# Minibinder design against a Streptomyces bacterial transcriptional activator domain-containing protein

Target sequence: MNHCENVDHDRVLRARTLLLGSGTINVHEEIDAYRVLTGVSPVVYLPRLARALLEFGTSGPRNPATRLPVLSEAAAAAERMDTAEPGRAPLLLEILEARREELHALGRTEEALAVGEEMARAAGEGPGTPGGGPGTPGGGPGTPGRRTV

Starting binder, an 83-residue minibinder: NSDEIVKIGGGYYRVKGFSWDDIPYLIKRLAYKIKQLKKTIKKYKSGEISKEEFKKQADSILIDIIEITILLILVLKEAIKAN

Computed backbone of the complex, before any changes:
Amino acid sequence: MNHCENVDHDRVLRARTLLLGSGTINVHEEIDAYRVLTGVSPVVYLPRLARALLEFGTSGPRNPATRLPVLSEAAAAAERMDTAEPGRAPLLLEILEARREELHALGRTEEALAVGEEMARAAGEGPGTPGGGPGTPGGGPGTPGRRTV
Amino acid sequence: NSDEIVKIGGGYYRVKGFSWDDIPYLIKRLAYKIKQLKKTIKKYKSGEISKEEFKKQADSILIDIIEITILLILVLKEAIKAN
């Protein structure tokens, strides 16, 4: 009866035990452990899941067609993070940049452009963009004489 | 460096490690959750949320605080071990 309505505590215990260990870890098992633990605490484990997927998608498989689904899952995980989390926007931007690079490598240029537009929106609207204030005057389009030198 | 993923046979493996950037990141996230808990307590004291809603929100925030604290301890232990 309780098994139908409860979080699978055996899966949670095994995931936690795997992550608490030292040494070498199978990357697929690590990612699956984070997937399980997002059910316990999305706040804590969505960033870990997204980071693990990003690292695997950029450093594991060599084929862009294999990397891209991994990076798409990473982006989905980062998007599920609370929008008020300060690390959300930087992590999402890293993942979107990696996705854009793989789309270019596959010749999917229009999709890469759409990702670039998504990156621009995420960078401009994220709560983690404090530097947009005083730090962007010198490159403005209204000072062409300075820019041409 | 110790985060490099290698293919061994049919699987992908990495050495567990830490990043010095994880520590301030987890501390910031812990502070954020503590701030959320303070806000939830204020809402309950002001009557903005019910006792049942307070228990639900506070339990969730406390679970998050516990999990962040566990991860922070583990990251610090790996940092001490590696250095």

All structures and binding effects described here are computed predictions, not measurements.

## Trial 1: D64→K

D64→K: predicted binding deteriorates sharply versus the incumbent, which at this point is the starting design. In the binder's second helix, D64 hydrogen-bonds to target S41 and rests against target V43. With lysine there, the model cannot place the binder reliably. The longer, positively charged side chain may not fit a site that accommodates a short acid.

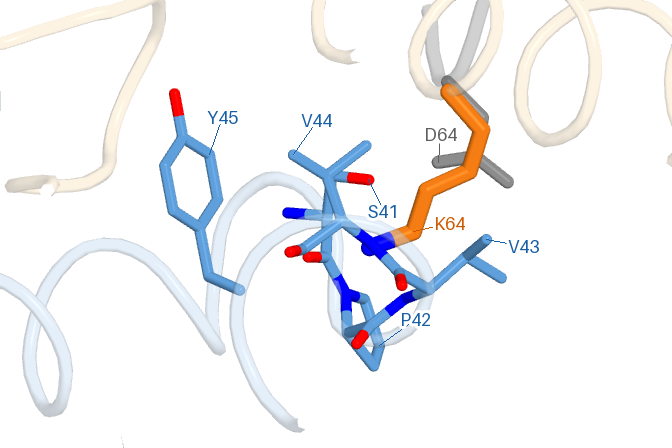
D64→K laid onto the earlier pose near target S41 and V43, with the old side chain gray, the new one orange and target residues blue. Here and below, any dashes link polar atoms that lie close in one sampled model; the text follows the consensus of the predictions, so the two can differ.

## Trial 2: R14→P

With R14→P in place, the binder is predicted to bind much more loosely. R14, in the binder's second strand, forms a backbone hydrogen bond with target I25, touches target V27 and makes a salt bridge with target E30. The variant has no dependable binding mode. Proline lacks both the charge and a backbone NH, so it could undermine the salt bridge and the strand pairing together.

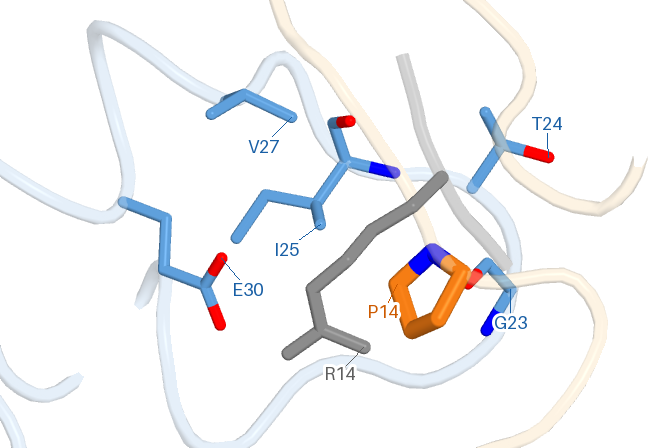
R14→P laid onto the earlier pose near target I25, V27 and E30.

## Trial 3: Y13→F and E67→R

Y13→F and E67→R have a combined predicted effect on complex formation: a large loss. Binder Y13 lies along target T24 and N26. Binder E67, in the second helix, pairs with target R16, hydrogen-bonds to target Y45 and contacts target V40, S41 and V44. No reliable complex emerges. Putting a positive charge opposite R16 is the likelier cause, though neither mutation is tested alone.

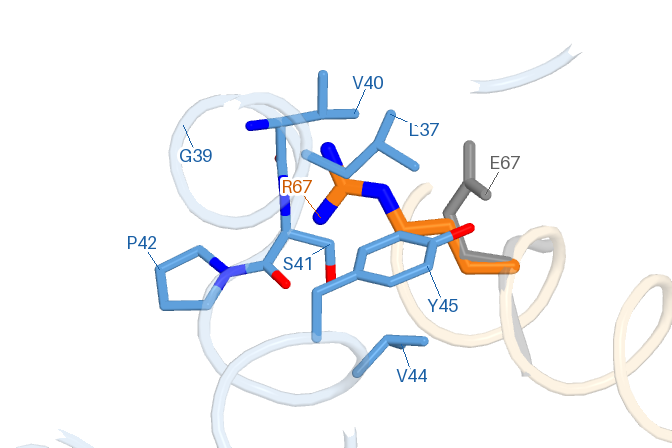
E67→R laid onto the earlier pose near target V40, S41, V44 and Y45.

## Trial 4: K16→H

K16→H likely makes the binder far weaker than the incumbent, according to the model. From a binder loop, K16 hydrogen-bonds to the backbone of target L18, L19 and G21, while its own backbone pairs with target G23. The variant's placement is uncertain. Histidine is shorter and mostly neutral, and probably cannot replace an amine that reaches into a cluster of backbone carbonyls.

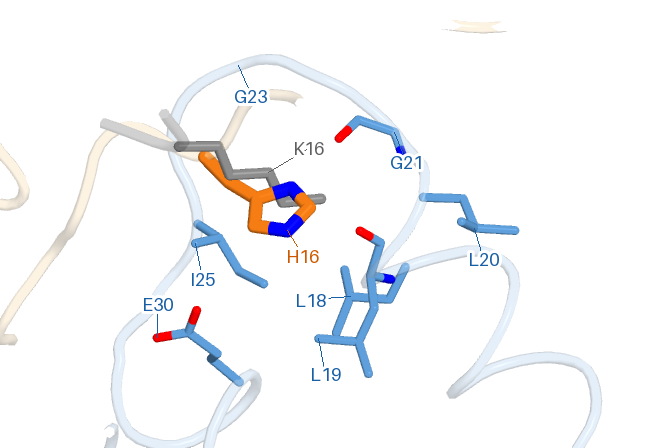
K16→H beside target L18, L19, G21 and G23.

## Trial 5: D22→W, D59→S and L71→D

It seems from the prediction that the variant with D22→W, D59→S and L71→D binds much more strongly than the incumbent. In the binder's first helix, position 22 gives up a salt bridge with target R48 and lays an indole ring against target L20, Y34, Y45 and R48. In the second helix, position 71 trades nonpolar contact with target V44, Y45 and R48 for a salt bridge to target R16 and a hydrogen bond to Y45. Position 59 has no lasting target contact as either residue.

The pose shifts, bringing binder Y25 into a hydrogen bond with the backbone of target V44, while binder K16 loses its bond to target L18. The buried ring and the new charge pair are both plausible contributors, but their effects cannot be separated. All three mutations carry forward.

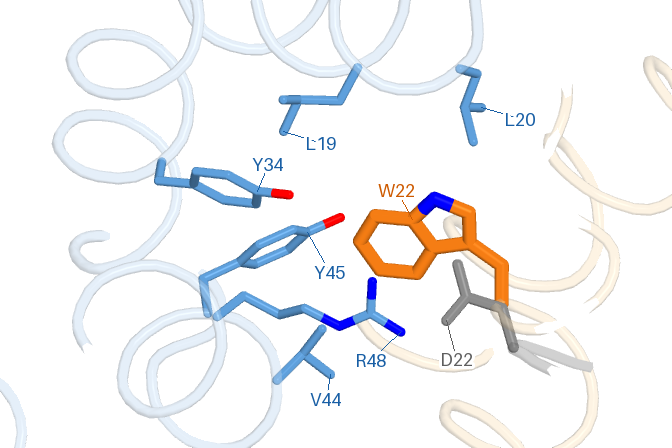
D22→W near target L20, Y34, Y45 and R48, with the old binder laid onto the new pose.

## Trial 6: P24→D

The binder bearing P24→D is predicted to engage the target more tightly than the incumbent does. Neither residue at this first-helix position makes a persistent target contact. Elsewhere, binder W22 and D64 pick up contacts with target V44 and V43, respectively. Any benefit is presumably indirect, perhaps because removing proline lets the helix settle differently. The mutation is kept.

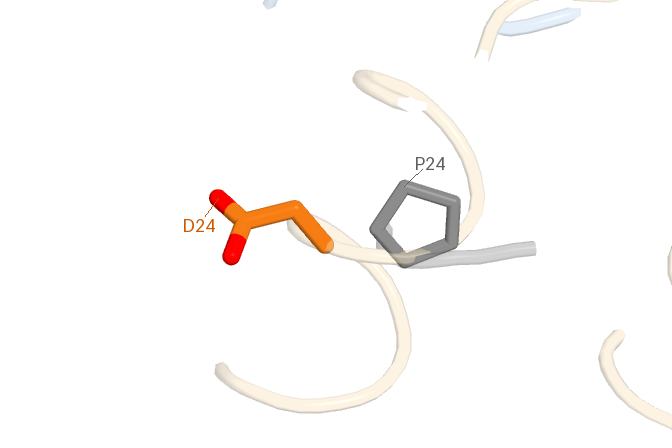
P24→D, with no target residue close enough to be drawn.

## Trial 7: R14→A

R14→A: computed binding falls far below that of the incumbent. The model finds no convincing arrangement for the complex. Unlike proline, alanine can still offer the backbone hydrogen bond to target I25. This points to the arginine side chain itself, with its salt bridge to target E30 and its contact with target V27.

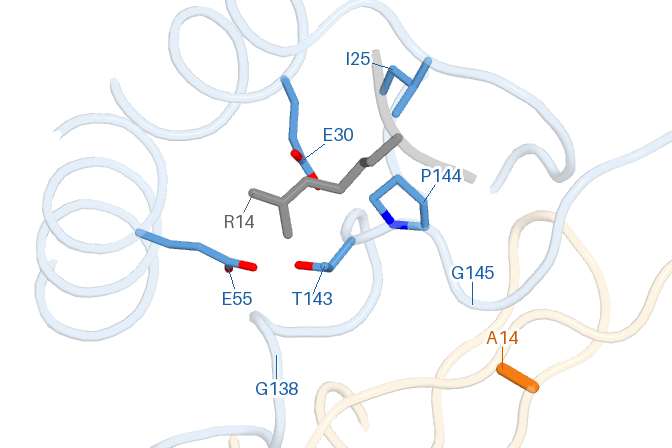
R14→A laid onto the earlier pose near target I25, E30 and E55.

## Trial 8: D3→Y and V15→F

Once D3→Y and V15→F are introduced, the binder is expected to hold the target much more loosely. Binder loop position 3 goes from grazing target E55 to grazing target P86. In the second strand, V15 only brushes target G23 and T24, whereas F15 leans on target R51. The pose shifts: binder Y13 loses target T24, and binder W22 leaves target V44 and Y45 while gaining target P47. The added bulk may pry established contacts apart.

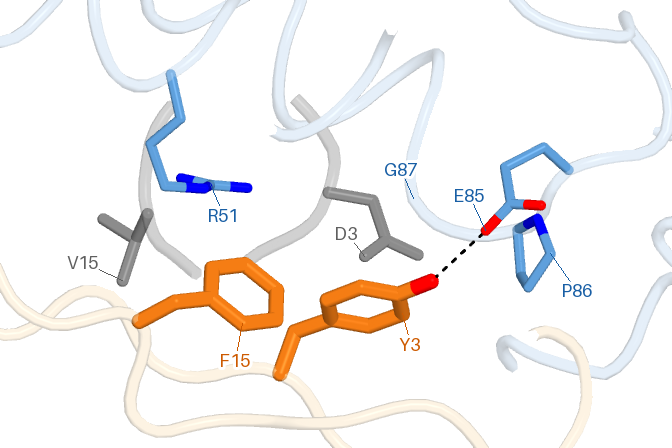
V15→F and D3→Y near target R51 and P86, with the old binder laid onto the new pose.

## Trial 9: Y32→A and D71→E

The modelled consequence of Y32→A and D71→E is a large loss of binding. In the binder's first helix, Y32 touches target V43 and E85 and hydrogen-bonds to target D82, all of which alanine forfeits. Binder E71 retains the hydrogen bond to target Y45 but pairs with target R48 instead of R16. As the pose moves, binder W22 and Y25 lose interactions around target V44. Either the missing ring or the longer acid could be responsible.

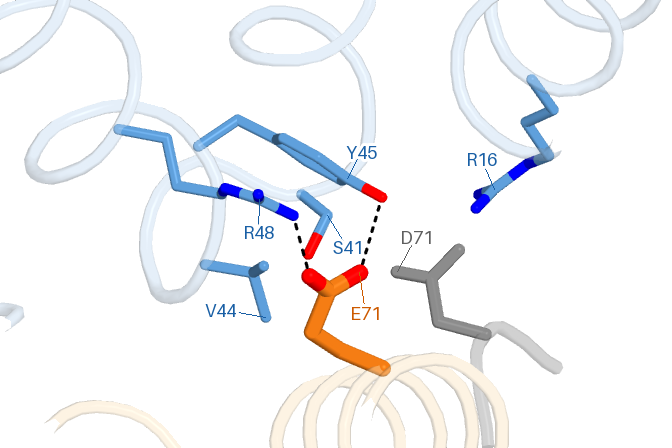
D71→E among target R16, V44, Y45 and R48.

## Trial 10: R14→Y, K33→Q and E67→A

R14→Y, K33→Q and E67→A likely make this a far looser binder, going by the prediction. They remove the binder's salt bridges to target E30 and R16 and alter first-helix K33, which lies against target V43. The variant cannot be positioned with confidence. Losing arginine at position 14 was damaging alone and could suffice, so little can be concluded about the other two mutations.

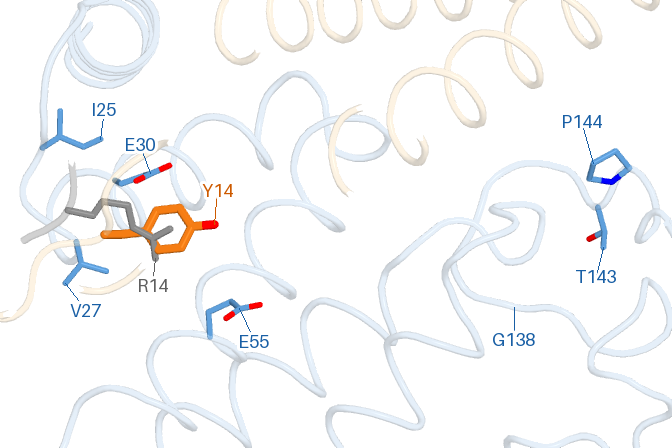
R14→Y laid beside target I25, V27, E30 and E55.

## Trial 11: D64→L

The D64→L variant appears in the model to bind far less strongly than the incumbent. Binder D64 now only rests against target V43, so leucine might seem a natural fit, yet no trustworthy pose results. Both replacements tried here are larger than aspartate and lack its negative charge. Either property could matter, and the contacts do not tell which.

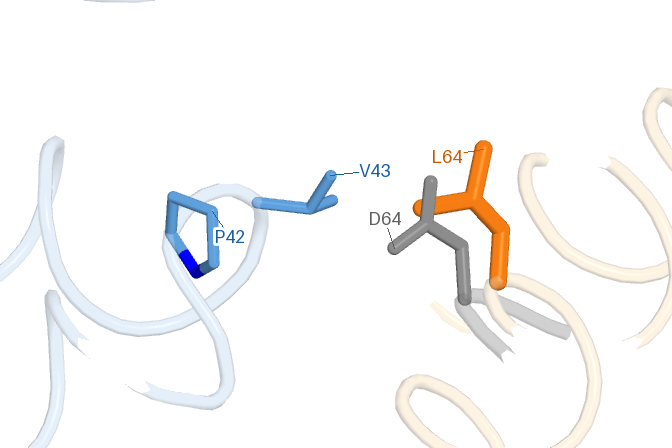
D64→L next to target P42 and V43.

## Trial 12: Y25→W and E67→Q

The binder bearing Y25→W and E67→Q is expected to engage the target about as tightly as the incumbent does. Binder W25 keeps the hydrogen bond to the backbone of target V44, and its ring lies against target P47 and R48. Binder Q67 replaces the salt bridge to target R16 with a hydrogen bond, while binder D21 gains a salt bridge to target R48. Position 67 may therefore manage without a charge, although compensation is possible. Neither mutation is kept.

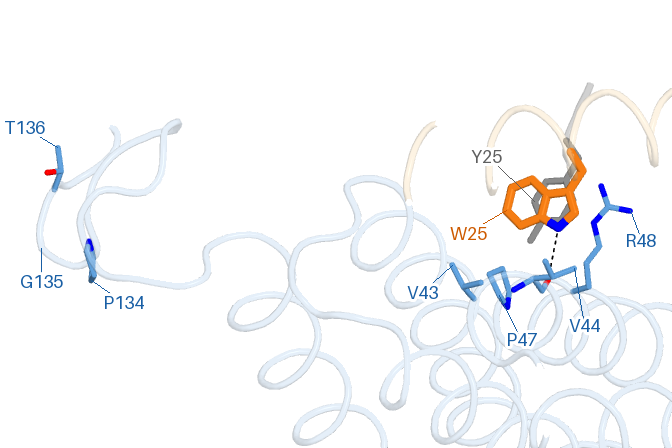
Y25→W near target V44, P47 and R48.

## Trial 13: V75→A and K77→I

V75→A and K77→I: predicted binding improves over the incumbent. Both sit in the binder's second helix. V75 presses against target L20, whereas A75 only skims it, and binder E78 now reaches that leucine. Position 77 stays out of steady contact. The smaller side chain may let the helix sit better against L20, but the contacts do not establish which mutation helps. Both carry forward.

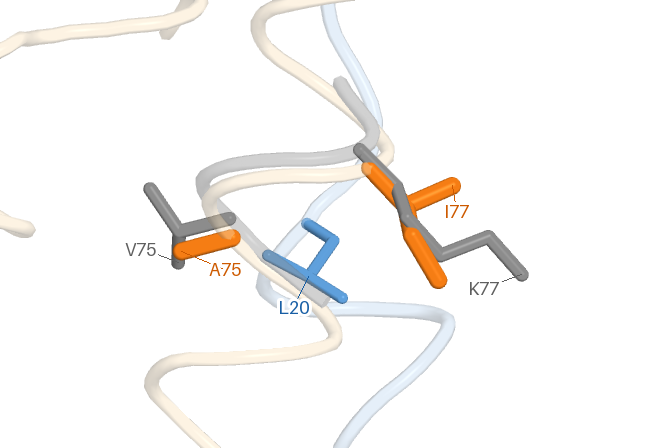
V75→A and K77→I, shown with target L20.

## Trial 14: I5→L, Y13→K and I68→D

With I5→L, Y13→K and I68→D, the binder's predicted hold on the target is much weaker. In the incumbent, binder I5 touches target V27 and F56, Y13 covers target T24 and N26, and I68 sits against target V43 and V44. The variant yields no well-defined complex. Burying an acid against two valines looks especially costly, though the other mutations may contribute.

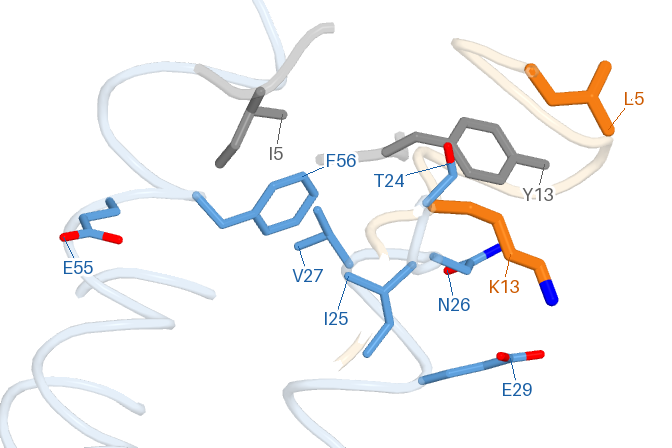
I5→L and Y13→K laid onto the earlier pose near target T24, N26, V27 and F56.

## Trial 15: K33→Y

K33→Y has this predicted consequence for complex formation: essentially no difference. The binder's new tyrosine preserves the contact with target V43 and adds a hydrogen bond to target D82. Binder Y25 gains a bond to target E85, but binder Y25 and R29 lose their bonds to the backbone of target V44 and V43, respectively. Gains and losses appear to cancel, and the incumbent stays.

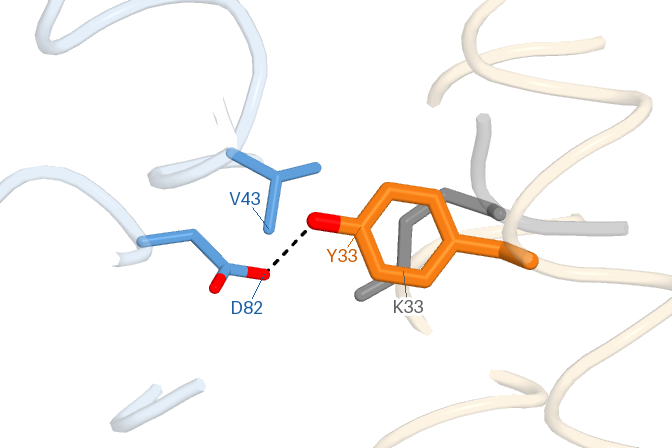
K33→Y beside target V43 and D82.

## Trial 16: Y12→F

Y12→F likely leaves the binder neither tighter nor looser than the incumbent in the model. In the binder's second strand, either residue forms a backbone hydrogen bond with target V27 and nestles against target V27, F56, G60 and P61. The hydroxyl seems dispensable, with the ring and backbone doing the work. Y12 is retained.

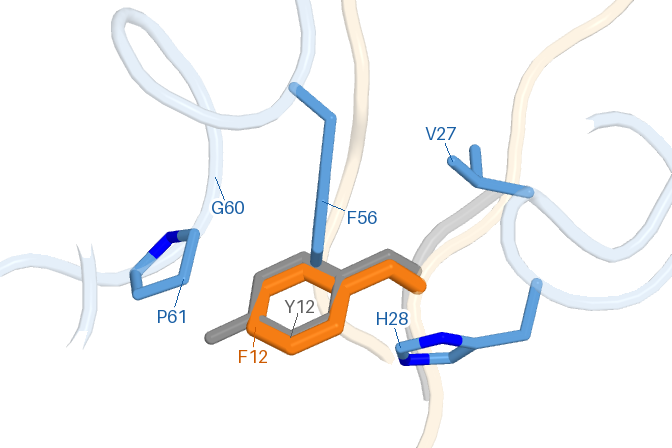
Y12→F among target V27, F56, G60 and P61.

## Trial 17: K16→E, R29→K and A75→E

It seems that the variant with K16→E, R29→K and A75→E binds far less strongly in silico, and its placement is unresolved. Glutamate cannot donate the hydrogen bonds that binder K16 makes to the backbone of target L19 and G21. Lysine may not reproduce binder R29's links to the target's V43 backbone and E85, and binder E75 brings a charge near target L20. The change at position 16 fits the earlier histidine result but is not isolated here.

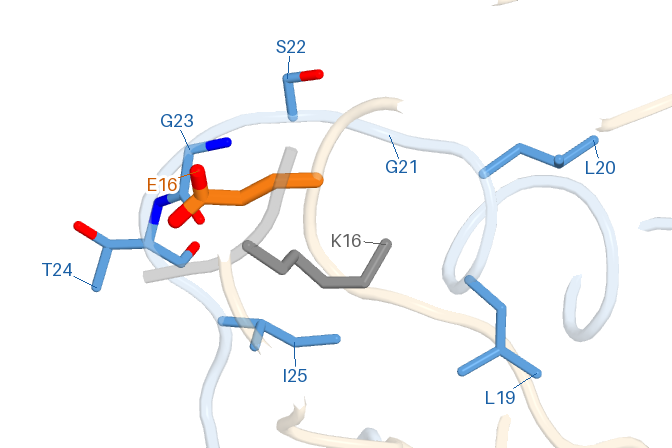
K16→E laid onto the earlier pose near target L19, G21 and G23.

## Trial 18: R14→H and A75→Y

The binder bearing R14→H and A75→Y is predicted to engage the target less tightly than the incumbent does. Binder H14 keeps the backbone pairing with target I25 and hydrogen-bonds to target E30, but lacks arginine's salt bridges to target E30 and E55. Binder Y75 makes fuller contact with target L20, and binder Y12 loses target P61. Histidine's remaining bond to E30 may explain why this loss is milder than with other replacements of R14, although position 75 also changes.

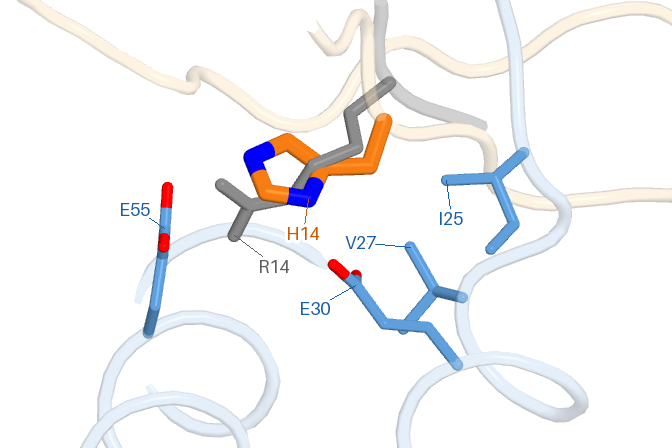
R14→H near target I25, V27, E30 and E55.

## The final design and what the target favors

The best design is the incumbent from trial 13, which carries D22→W, P24→D, D59→S, L71→D, V75→A and K77→I. Its interface is modelled with confidence, and its predicted binding is much stronger than that of the starting design.

Final sequence: NSDEIVKIGGGYYRVKGFSWDWIDYLIKRLAYKIKQLKKTIKKYKSGEISKEEFKKQASSILIDIIEITIDLILALIEAIKAN

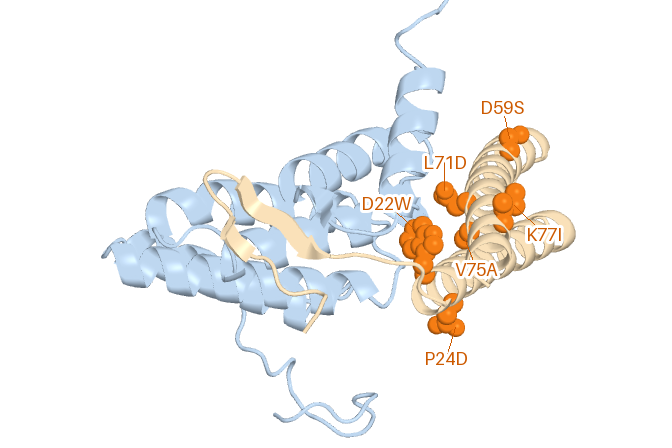
The final complex, with the target pale blue, the binder pale orange and side chains that differ from the start as orange spheres.

The predictions favor a binder strand that pairs with the backbone of target I25 and V27. Binder position 12 takes either tyrosine or phenylalanine against target V27 and F56. Position 14 favors arginine, facing target E30 and E55, and position 16 favors lysine, reaching the backbone of target L19 and G21.

Along the helices, the favored design covers the nonpolar patch at target V43, V44 and Y45 with binder W22, Y25, Y32 and I68, while binder R29 links the target's V43 backbone and E85. Target R16 is met by binder D71 and E67, though glutamine at 67 is tolerated alongside Y25→W. Aspartate is preferred at binder positions 24 and 64, and alanine at 75 accompanies a gain. Much of the helical evidence comes from combined mutations, so individual contributions remain uncertain.

The predictions argue most directly against replacing binder R14, K16 or D64. More tentatively, they disfavor a positive charge facing target R16, an acid against the target's valines, and added bulk at binder positions 3 and 15 that displaces the pose.